# Fitting a nanobody to the strands and helix of a PqqD family protein

How can one binder satisfy an exposed strand backbone, a hydrophobic patch and a helix bearing both positive and negative charges? That is the problem posed by this site on a PqqD family protein from Bacillota. The structures and binding outcomes described here all come from computation, and none is an experimental measurement.

Target: MKKMEKSIKIVRQDNGAVVFDKSTGIYFQTNDVGVYILECLSKDIDIKSIIEKIVSEFGINIKQAESDVKEFIKSLREVGLY

Starting nanobody: EVQLQASGGGFVQPGGSLRLSCAASGSTLSTYDVGWFRQAPGKEREFVSAIDSGGGGTSYYADSVKGRFTISRDNSKNTVYLQMNSLRAEDTATYYCAPLRRVGPLRVVEYWGQGTQVTVSS

Co-folded model of the target and the binder:
Amino acid sequence: MKKMEKSIKIVRQDNGAVVFDKSTGIYFQTNDVGVYILECLSKDIDIKSIIEKIVSEFGINIKQAESDVKEFIKSLREVGLY
Amino acid sequence: EVQLQASGGGFVQPGGSLRLSCAASGSTLSTYDVGWFRQAPGKEREFVSAIDSGGGGTSYYADSVKGRFTISRDNSKNTVYLQMNSLRAEDTATYYCAPLRRVGPLRVVEYWGQGTQVTVSS
Repeated sequence: MKKMEKSIKIVRQDNGAVVFDKSTGIYFQTNDVGVYILECLSKDIDIKSIIEKIVSEFGINIKQAESDVKEFIKSLREVGLY
Repeated sequence: EVQLQASGGGFVQPGGSLRLSCAASGSTLSTYDVGWFRQAPGKEREFVSAIDSGGGGTSYYADSVKGRFTISRDNSKNTVYLQMNSLRAEDTATYYCAPLRRVGPLRVVEYWGQGTQVTVSS
């Protein structure tokens, strides 16, 4: 299982974050759910636990949380960060 | 990918105002999410503000500029603006605008154009 790149910098904003990855030079912005997922990944929390935490933290149903986390991970892979 | 050009920078005293413009030649800007970023000497580039595509798009702001800066879009002029009020010395930076590509929930900048210098000094 591929780990999140440790070269990323997360700059918290009022409603999300900007993320910079020195190794790829890519900047991206994401929302509060995305920031939460990134922070969990940086702490090596497994995906099943992340899904459960998203349900608790944001109050969305478990199927939606699973879909959101999986799509976020896919997006990170597409840009080369996971 | 569309190339965007930032303009409107200059020298201004603390408390002053400037309006930056972000324009694309030959492309319709209204179909793009657009972000403003800035970089001060010796610091990492940071997010300032963004506006979603379309005429009624949602606007987003960094905490440090919220309430002082306003992003807007004028489709008749094919331009995105950043109105900067109540400027402070810490706002001194090169300002860049860039098209944002959506990758799921991410908004990604893959390349940068030229920036415009804003200097806030007495």

Numbering is sequential along each chain, with no antibody scheme applied. The target residues discussed fall within positions 11–30 (strands and loops) and 71–79 (the helix). All others, including every mutated residue, belong to the binder.

At the start, the binder's CDR3 loop pairs its backbone with the target's strand, Arg107 to Gln29 and Val109 to Tyr27. Val103, Pro105 and Leu106 lie along the helix, while the framework reaches the target's Gln13, Asp14, Lys22 and Tyr27. Each candidate is built from and compared with the reference, the best design so far.

## CDR3 along the helix

What happens with asparagine in place of Gly104, leucine in place of Pro105, and methionine in place of both Leu106 and Arg107?

Result: The predicted effect is negative. In the reference, Pro105 and Leu106 cover the target's Phe72, and Leu106 also reaches Phe28. The candidate has no reliable placement, perhaps because more flexible residues define the loop less well.

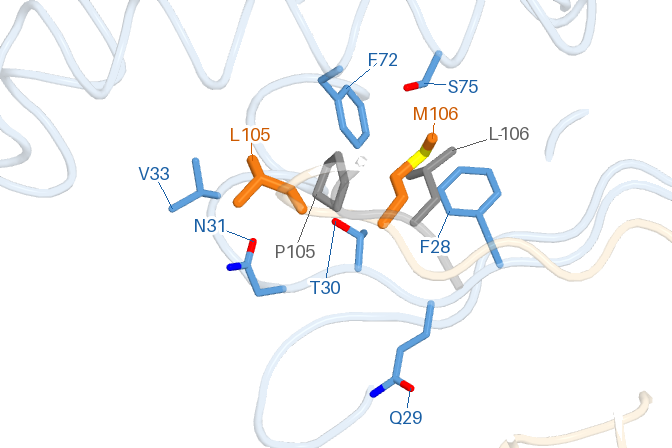
Methionine in place of Leu106 and leucine in place of Pro105 near the target's Phe28, Phe72 and Ser75, with old side chains gray, new ones orange and target residues blue. Only one of the repeated predictions is pictured each time, with dashes for its possible hydrogen bonds; the description keeps to bonds found in a majority of the models.

What about arginine in place of both Asp52, in CDR2, and Gly104?

Result: The pair is expected to reduce affinity. Asp52 has no lasting contact to lose, and Gly104 only grazes the target's Ser75. The new complex is too uncertain to interpret, so contacts do not explain the outcome.

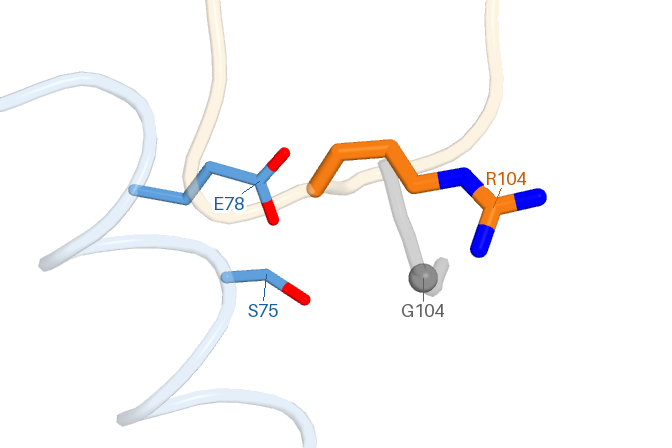
Arginine in place of Gly104, overlaid on the reference pose beside the target's Ser75 and Glu78.

How does the loop fare with serine in place of Gly104, alanine in place of Pro105, arginine in place of Leu106 and leucine in place of Arg107?

Result: This candidate is expected to be a weaker binder. Its position is unresolved, but putting a charge where Leu106 meets the target's two phenylalanines is a plausible cost.

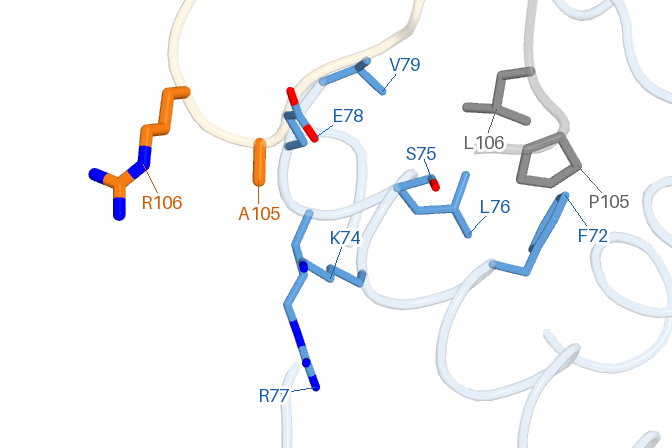
Arginine in place of Leu106 and alanine in place of Pro105, overlaid on the reference pose near the target's Phe72, Ser75 and Val79.

What follows from phenylalanine in place of Leu100, arginine in place of Gly104, alanine in place of Pro105 and isoleucine in place of Leu106?

Result: These mutations are expected to enhance affinity, and all carry into the new reference. Phe100 rests against the target's Phe28 and Gln29, where leucine had no consistent contact. Arg104 forms salt bridges with Glu71 and Glu78, despite the like charge of nearby Lys74. Ala105 still touches Phe72, adds Glu71 and hydrogen-bonds to Ser75 through its backbone, while Ile106 keeps leucine's partners. No single mutation can take the credit, and Arg104 has already appeared in an unfavorable pair.

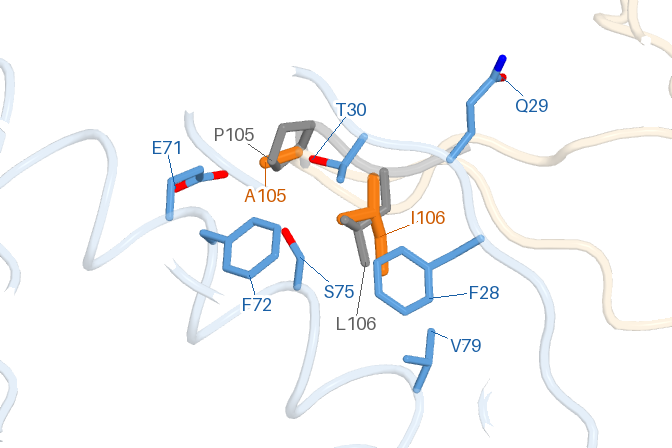
Isoleucine in place of Leu106 and alanine in place of Pro105, with the target's Phe28, Glu71, Phe72 and Ser75.

Now, what of arginine in place of Asp52, threonine in place of both Val103 and Ala105, and asparagine in place of Arg107?

Result: The predicted effect is strongly negative. No dependable binding geometry emerges. Threonine may be too polar for Val103's spot beside the target's Val79, or too bulky for Ala105's against the helix.

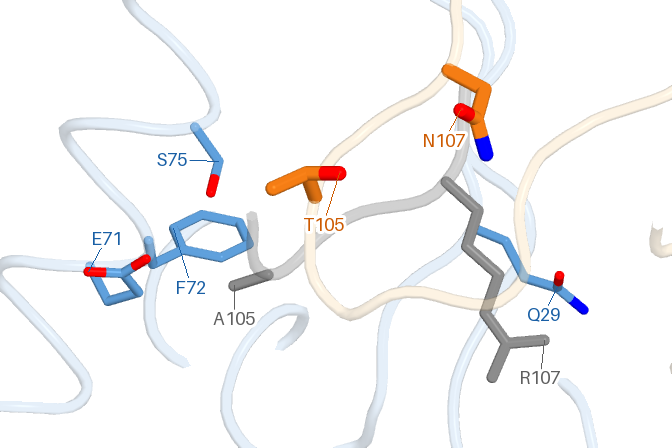
Threonine in place of Ala105 and asparagine in place of Arg107, overlaid on the reference pose by the target's Gln29, Phe72 and Ser75.

What do we get from valine in place of Ala105, threonine in place of Arg107, glutamate in place of Val108 and phenylalanine in place of Glu110?

Result: A much weaker binder is expected. Glu110 has no regular partner, but Val108 touches the target's Val79, a nonpolar setting that probably suits glutamate poorly. With the candidate's orientation uncertain, that remains an inference.

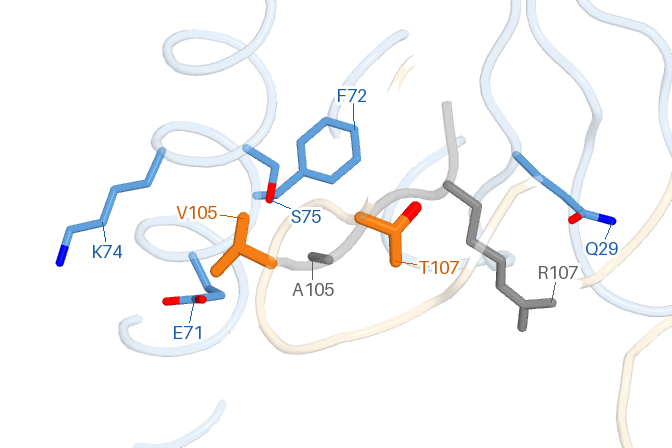
Valine in place of Ala105 and threonine in place of Arg107, overlaid on the reference pose near the target's Gln29, Glu71 and Phe72.

## CDR2 and the strand edge

What is the effect of arginine in place of Ala50 and alanine in place of Val109?

Result: The predicted effect is positive, and this becomes the reference. Where alanine made no stable contact, Arg50 hydrogen-bonds to the target's Gln13 and Gln29, and the binder's Asp33 gains a bond to Gln29 too. Ala109 preserves both the backbone pairing and the contact with Tyr27. The new polar network is the likelier source of the gain.

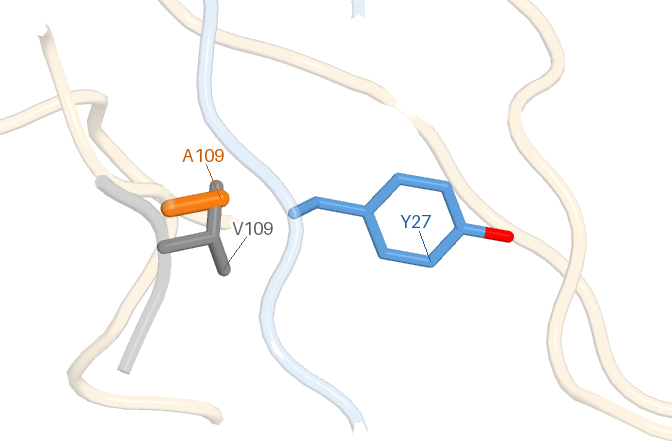
Alanine in place of Val109 beside the target's Tyr27.

## The charged face of the helix

What changes with threonine in place of Arg104 and asparagine in place of Arg107?

Result: Affinity is expected to fall sharply. Asn107 keeps the backbone bond and contact with the target's Gln29. Thr104, however, offers only a hydrogen bond to Glu78 where arginine bridged to both glutamates, and Ala105 loses Phe72. The missing charge pairing probably matters most.

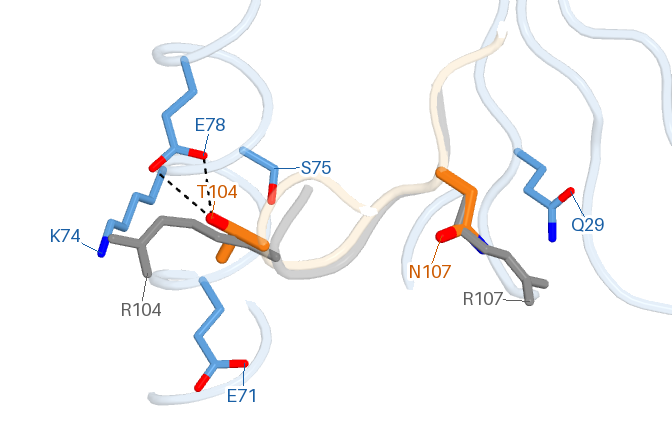
Threonine in place of Arg104 and asparagine in place of Arg107, with the target's Gln29, Glu71 and Glu78.

And if threonine in place of Arg104 comes with leucine in place of Asp33 (CDR1), asparagine in place of Asp52 and serine in place of Ala105?

Result: This combination is expected to reduce affinity. The salt bridges vanish again, Leu33 touches the target's Gln29 without aspartate's hydrogen bond, and Asn52 finds no partner. Ser105 adds a bond to Ser75 but leaves Phe72. New hydrogen bonds apparently do not cover the losses.

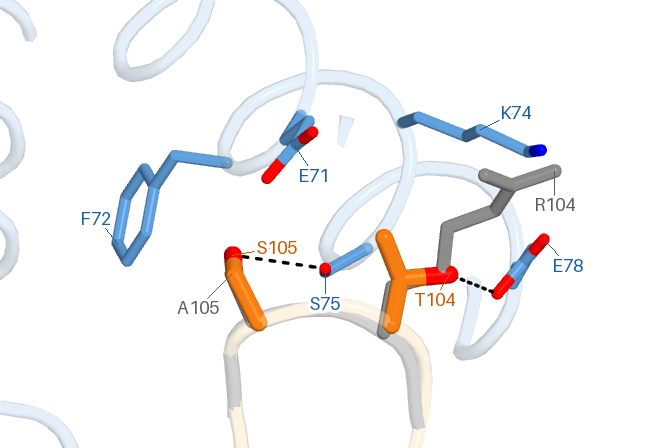
Threonine in place of Arg104 and serine in place of Ala105, facing the target's Glu71, Phe72, Ser75 and Glu78.

Where do alanine in place of Asp33, tryptophan in place of Val103, glycine in place of Arg104 and valine in place of Ile106 lead?

Result: The predicted effect is heavily negative. The complex cannot be modelled with confidence. Alanine cannot reproduce Asp33's bond to the target's Gln29, glycine cannot form salt bridges, and tryptophan may crowd the helix.

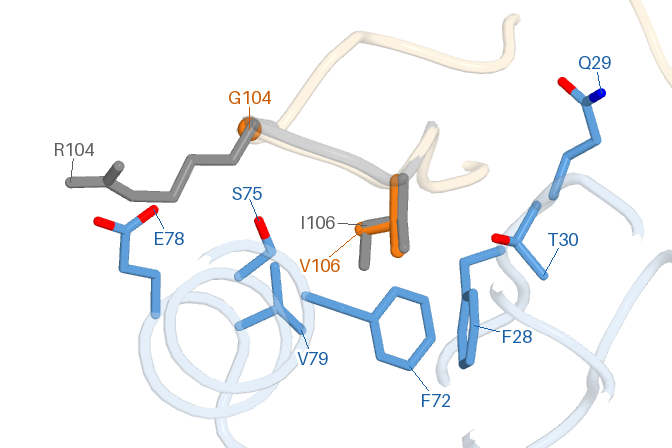
Valine in place of Ile106 and glycine in place of Arg104, near the target's Phe28, Phe72 and Glu78.

## The strand from Tyr27 to Gln29

What about threonine in place of Arg50, leucine in place of both Ile106 and Ala109, and tyrosine in place of Val108?

Result: The candidate is expected to be a far weaker binder. It settles into no clear arrangement. Threonine is probably too short to link the target's Gln13 and Gln29, and tyrosine may overfill the space where Val108 lightly meets the strand and Val79.

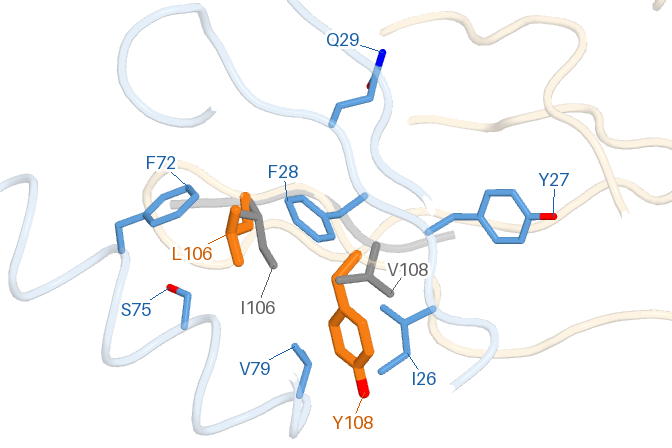
Leucine in place of Ile106 and tyrosine in place of Val108, with the target's Ile26, Phe28, Phe72 and Val79.

How does the binder respond to leucine in place of both Arg50 and Ala109, serine in place of Phe100 and isoleucine in place of Arg107?

Result: A large reduction in affinity is expected. Although the geometry is unreliable, Leu50 cannot make arginine's side-chain hydrogen bonds, and Ser100 has no ring to set against the target's Phe28.

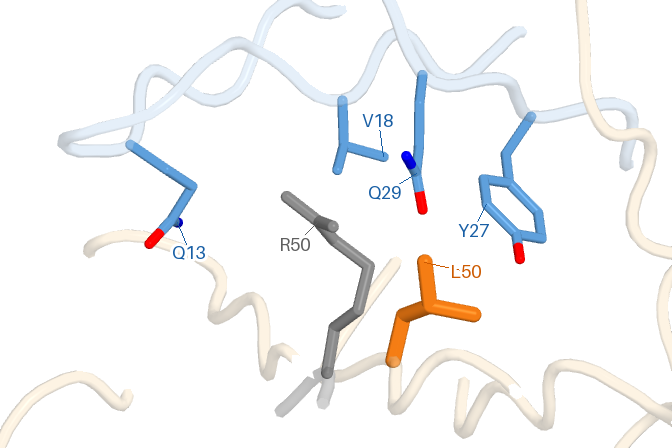
Leucine in place of Arg50 near the target's Gln13, Val18, Tyr27 and Gln29.

What comes of glutamine in place of Arg50, arginine in place of Asp52, tryptophan in place of Arg107 and leucine in place of Val108?

Result: This candidate is expected to be a stronger binder and takes over as the reference. Gln50 keeps the bonds to the target's Gln13 and Gln29, suggesting that reach and polarity matter more here than charge. Arg52, earlier part of unfavorable combinations, now bonds to Gln13. Trp107 maintains the strand pairing and contact at Gln29, while Leu108 and Ile106 both reach Val79. The individual contributions are not separated.

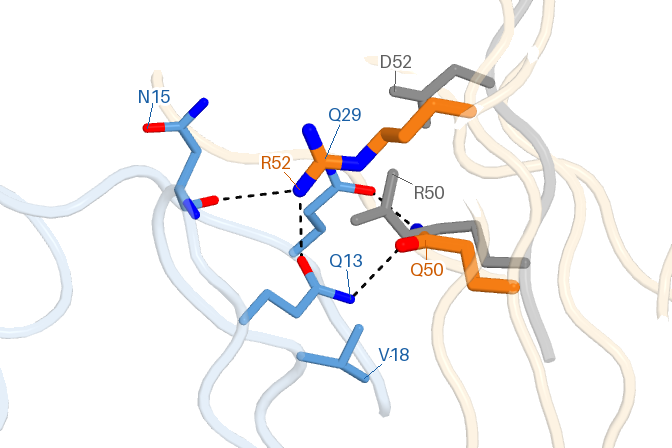
Glutamine in place of Arg50 and arginine in place of Asp52, with the target's Gln13, Asn15 and Gln29.

## Contacts spanning strands and helix

What do aspartate in place of Phe100 and leucine in place of Arg104 do?

Result: The predicted effect is markedly negative. No trustworthy complex is obtained. Both mutations appear to mismatch their surroundings, bringing a charge to the target's Phe28 and a hydrocarbon to its glutamates.

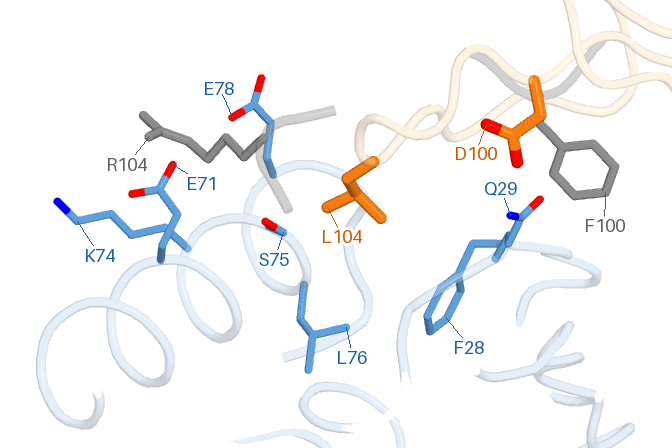
Leucine in place of Arg104 and aspartate in place of Phe100, overlaid on the reference pose by the target's Phe28, Glu71 and Glu78.

What happens with alanine in place of Gln50 and glycine in place of Arg104, both starting residues?

Result: Together they are expected to reduce affinity greatly. Ala50 only brushes the target's Gln29, and Gly104 makes faint contact with the helix. Their predecessors' hydrogen bonds and salt bridges are gone. Arg52 also loses Gln13 and Leu108 loses Val79, suggesting that neighboring contacts support one another.

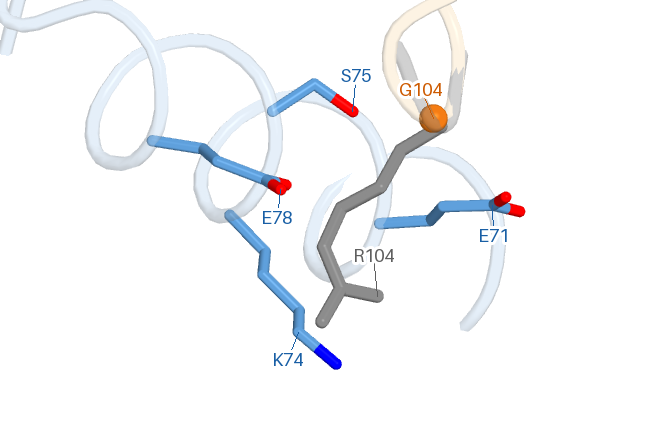
Glycine in place of Arg104 opposite the target's Glu71, Lys74, Ser75 and Glu78.

And glycine in place of both Arg52 and Ala109, with proline in place of Val103 and serine in place of Ala105?

Result: Much weaker binding is predicted. The binder's placement is uncertain. Gly52 cannot keep arginine's bond to the target's Gln13, Gly109 may loosen the pairing at Tyr27, and proline may distort the loop near Ser75.

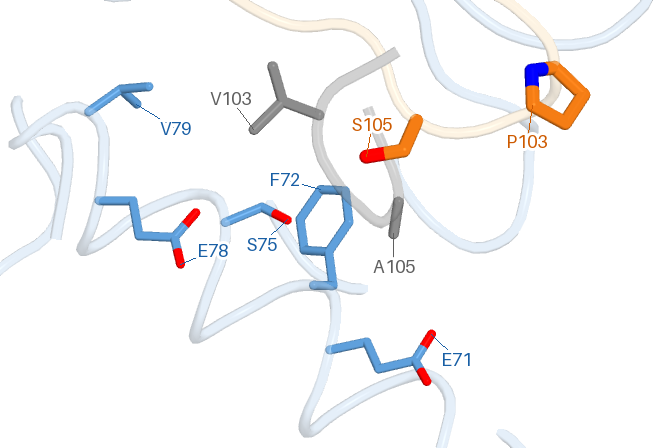
Serine in place of Ala105 and proline in place of Val103, along the target's Phe72, Ser75, Glu78 and Val79.

What about asparagine in place of Asp33 and valine in place of Ala109?

Result: The pair is expected to enhance affinity, so both mutations join the reference. Asn33 holds the bond to the target's Gln29 without a charge. Val109 keeps alanine's contacts, and the binder's Trp112 comes back against Tyr27. Valine's preference for strands may help, although the contacts explain little of the gain.

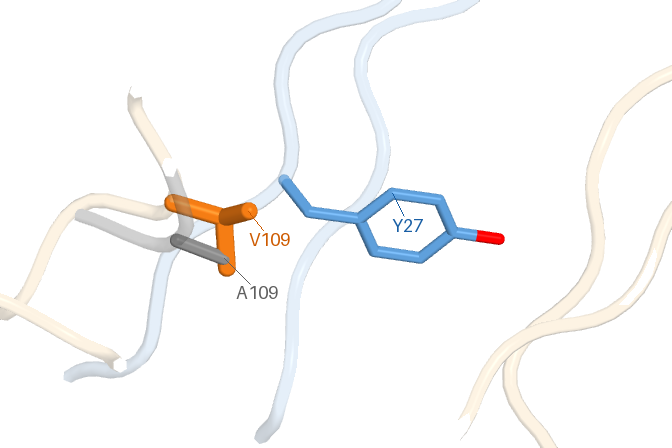
Valine in place of Ala109 against the target's Tyr27.

How do glutamine in place of Phe100, phenylalanine in place of Val103, lysine in place of Arg104 and aspartate in place of Ile106 play out?

Result: The predicted effect is severely negative. No convincing fit is found. Phe100 and Ile106 together cover the target's Val18, Phe28, Phe72 and Val79, a hydrophobic surface where polar replacements would probably be costly to bury.

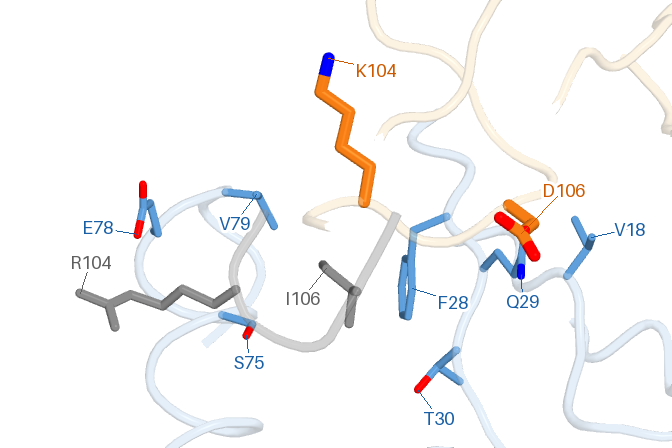
Lysine in place of Arg104 and aspartate in place of Ile106, overlaid on the reference pose near the target's Phe28, Glu78 and Val79.

What results from glycine in place of Arg52, lysine in place of Arg104, tyrosine in place of Trp107 and isoleucine in place of Leu108?

Result: This is expected to be a much weaker binder. Gly52 gives up bonds to the target's Gln13 and the Asn15 backbone. Lys104 bridges to Glu78 alone, perhaps because its compact amine spans less than arginine's guanidinium. Tyr107 retains the backbone pairing but loses close contact with Gln29 and Thr30. Ile108 keeps Val79 and adds Ile26, which apparently does not compensate.

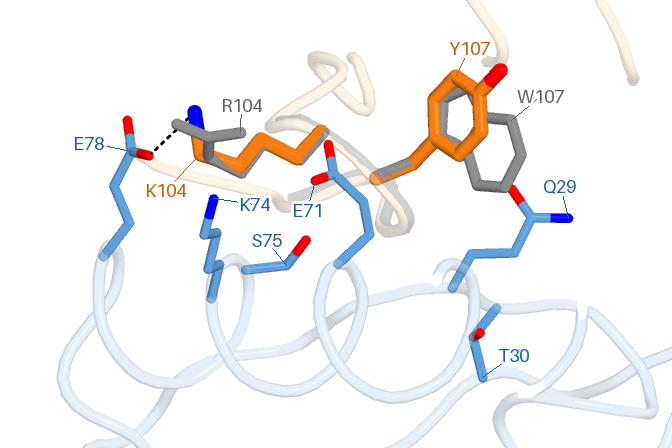
Lysine in place of Arg104 and tyrosine in place of Trp107, with the target's Gln29, Thr30, Glu71 and Glu78.

## What this target wants from a binder

The best design overall is the reference that gained Asn33 and regained Val109. It is predicted to bind far more strongly than the starting nanobody, with a confidently modelled interface.

Final nanobody: EVQLQASGGGFVQPGGSLRLSCAASGSTLSTYNVGWFRQAPGKEREFVSQIRSGGGGTSYYADSVKGRFTISRDNSKNTVYLQMNSLRAEDTATYYCAPFRRVRAIWLVEYWGQGTQVTVSS

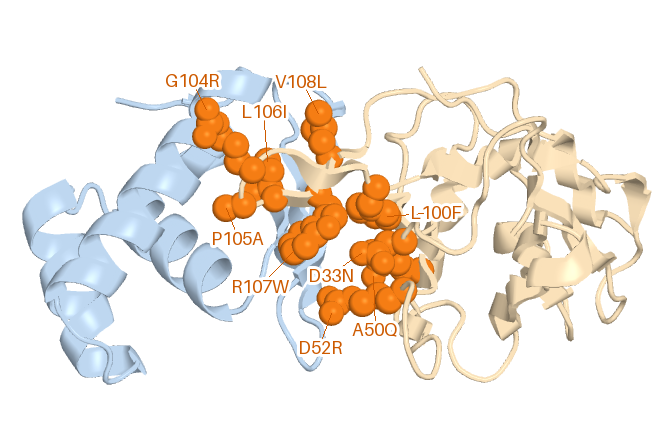
The whole final complex, with the target pale blue, the binder pale orange and side chains that differ from the start as orange spheres.

Since mutations come in groups, these preferences are inferences. Along the strand, the predictions favor backbone pairing from binder positions 107 and 109 to the target's Gln29 and Tyr27, with tryptophan at 107 and valine or alanine at 109. The framework's Phe37, Phe47 and Trp112 gather around Tyr27.

Over the hydrophobic patch formed by the target's Val18, Phe28, Phe72 and Val79, they favor an aromatic ring at 100, aliphatic side chains at 103, 106 and 108, and a small alanine at 105. On the helix, they favor arginine at 104, reaching both Glu71 and Glu78. Around the target's Gln13 and Gln29, they favor hydrogen-bonding side chains such as Asn33, Gln50 and Arg52.

The predictions disfavor combinations that bring charged or polar groups onto the hydrophobic patch, add bulk at 103, shorten or remove the polar side chain at 50, or replace Arg104, even with lysine.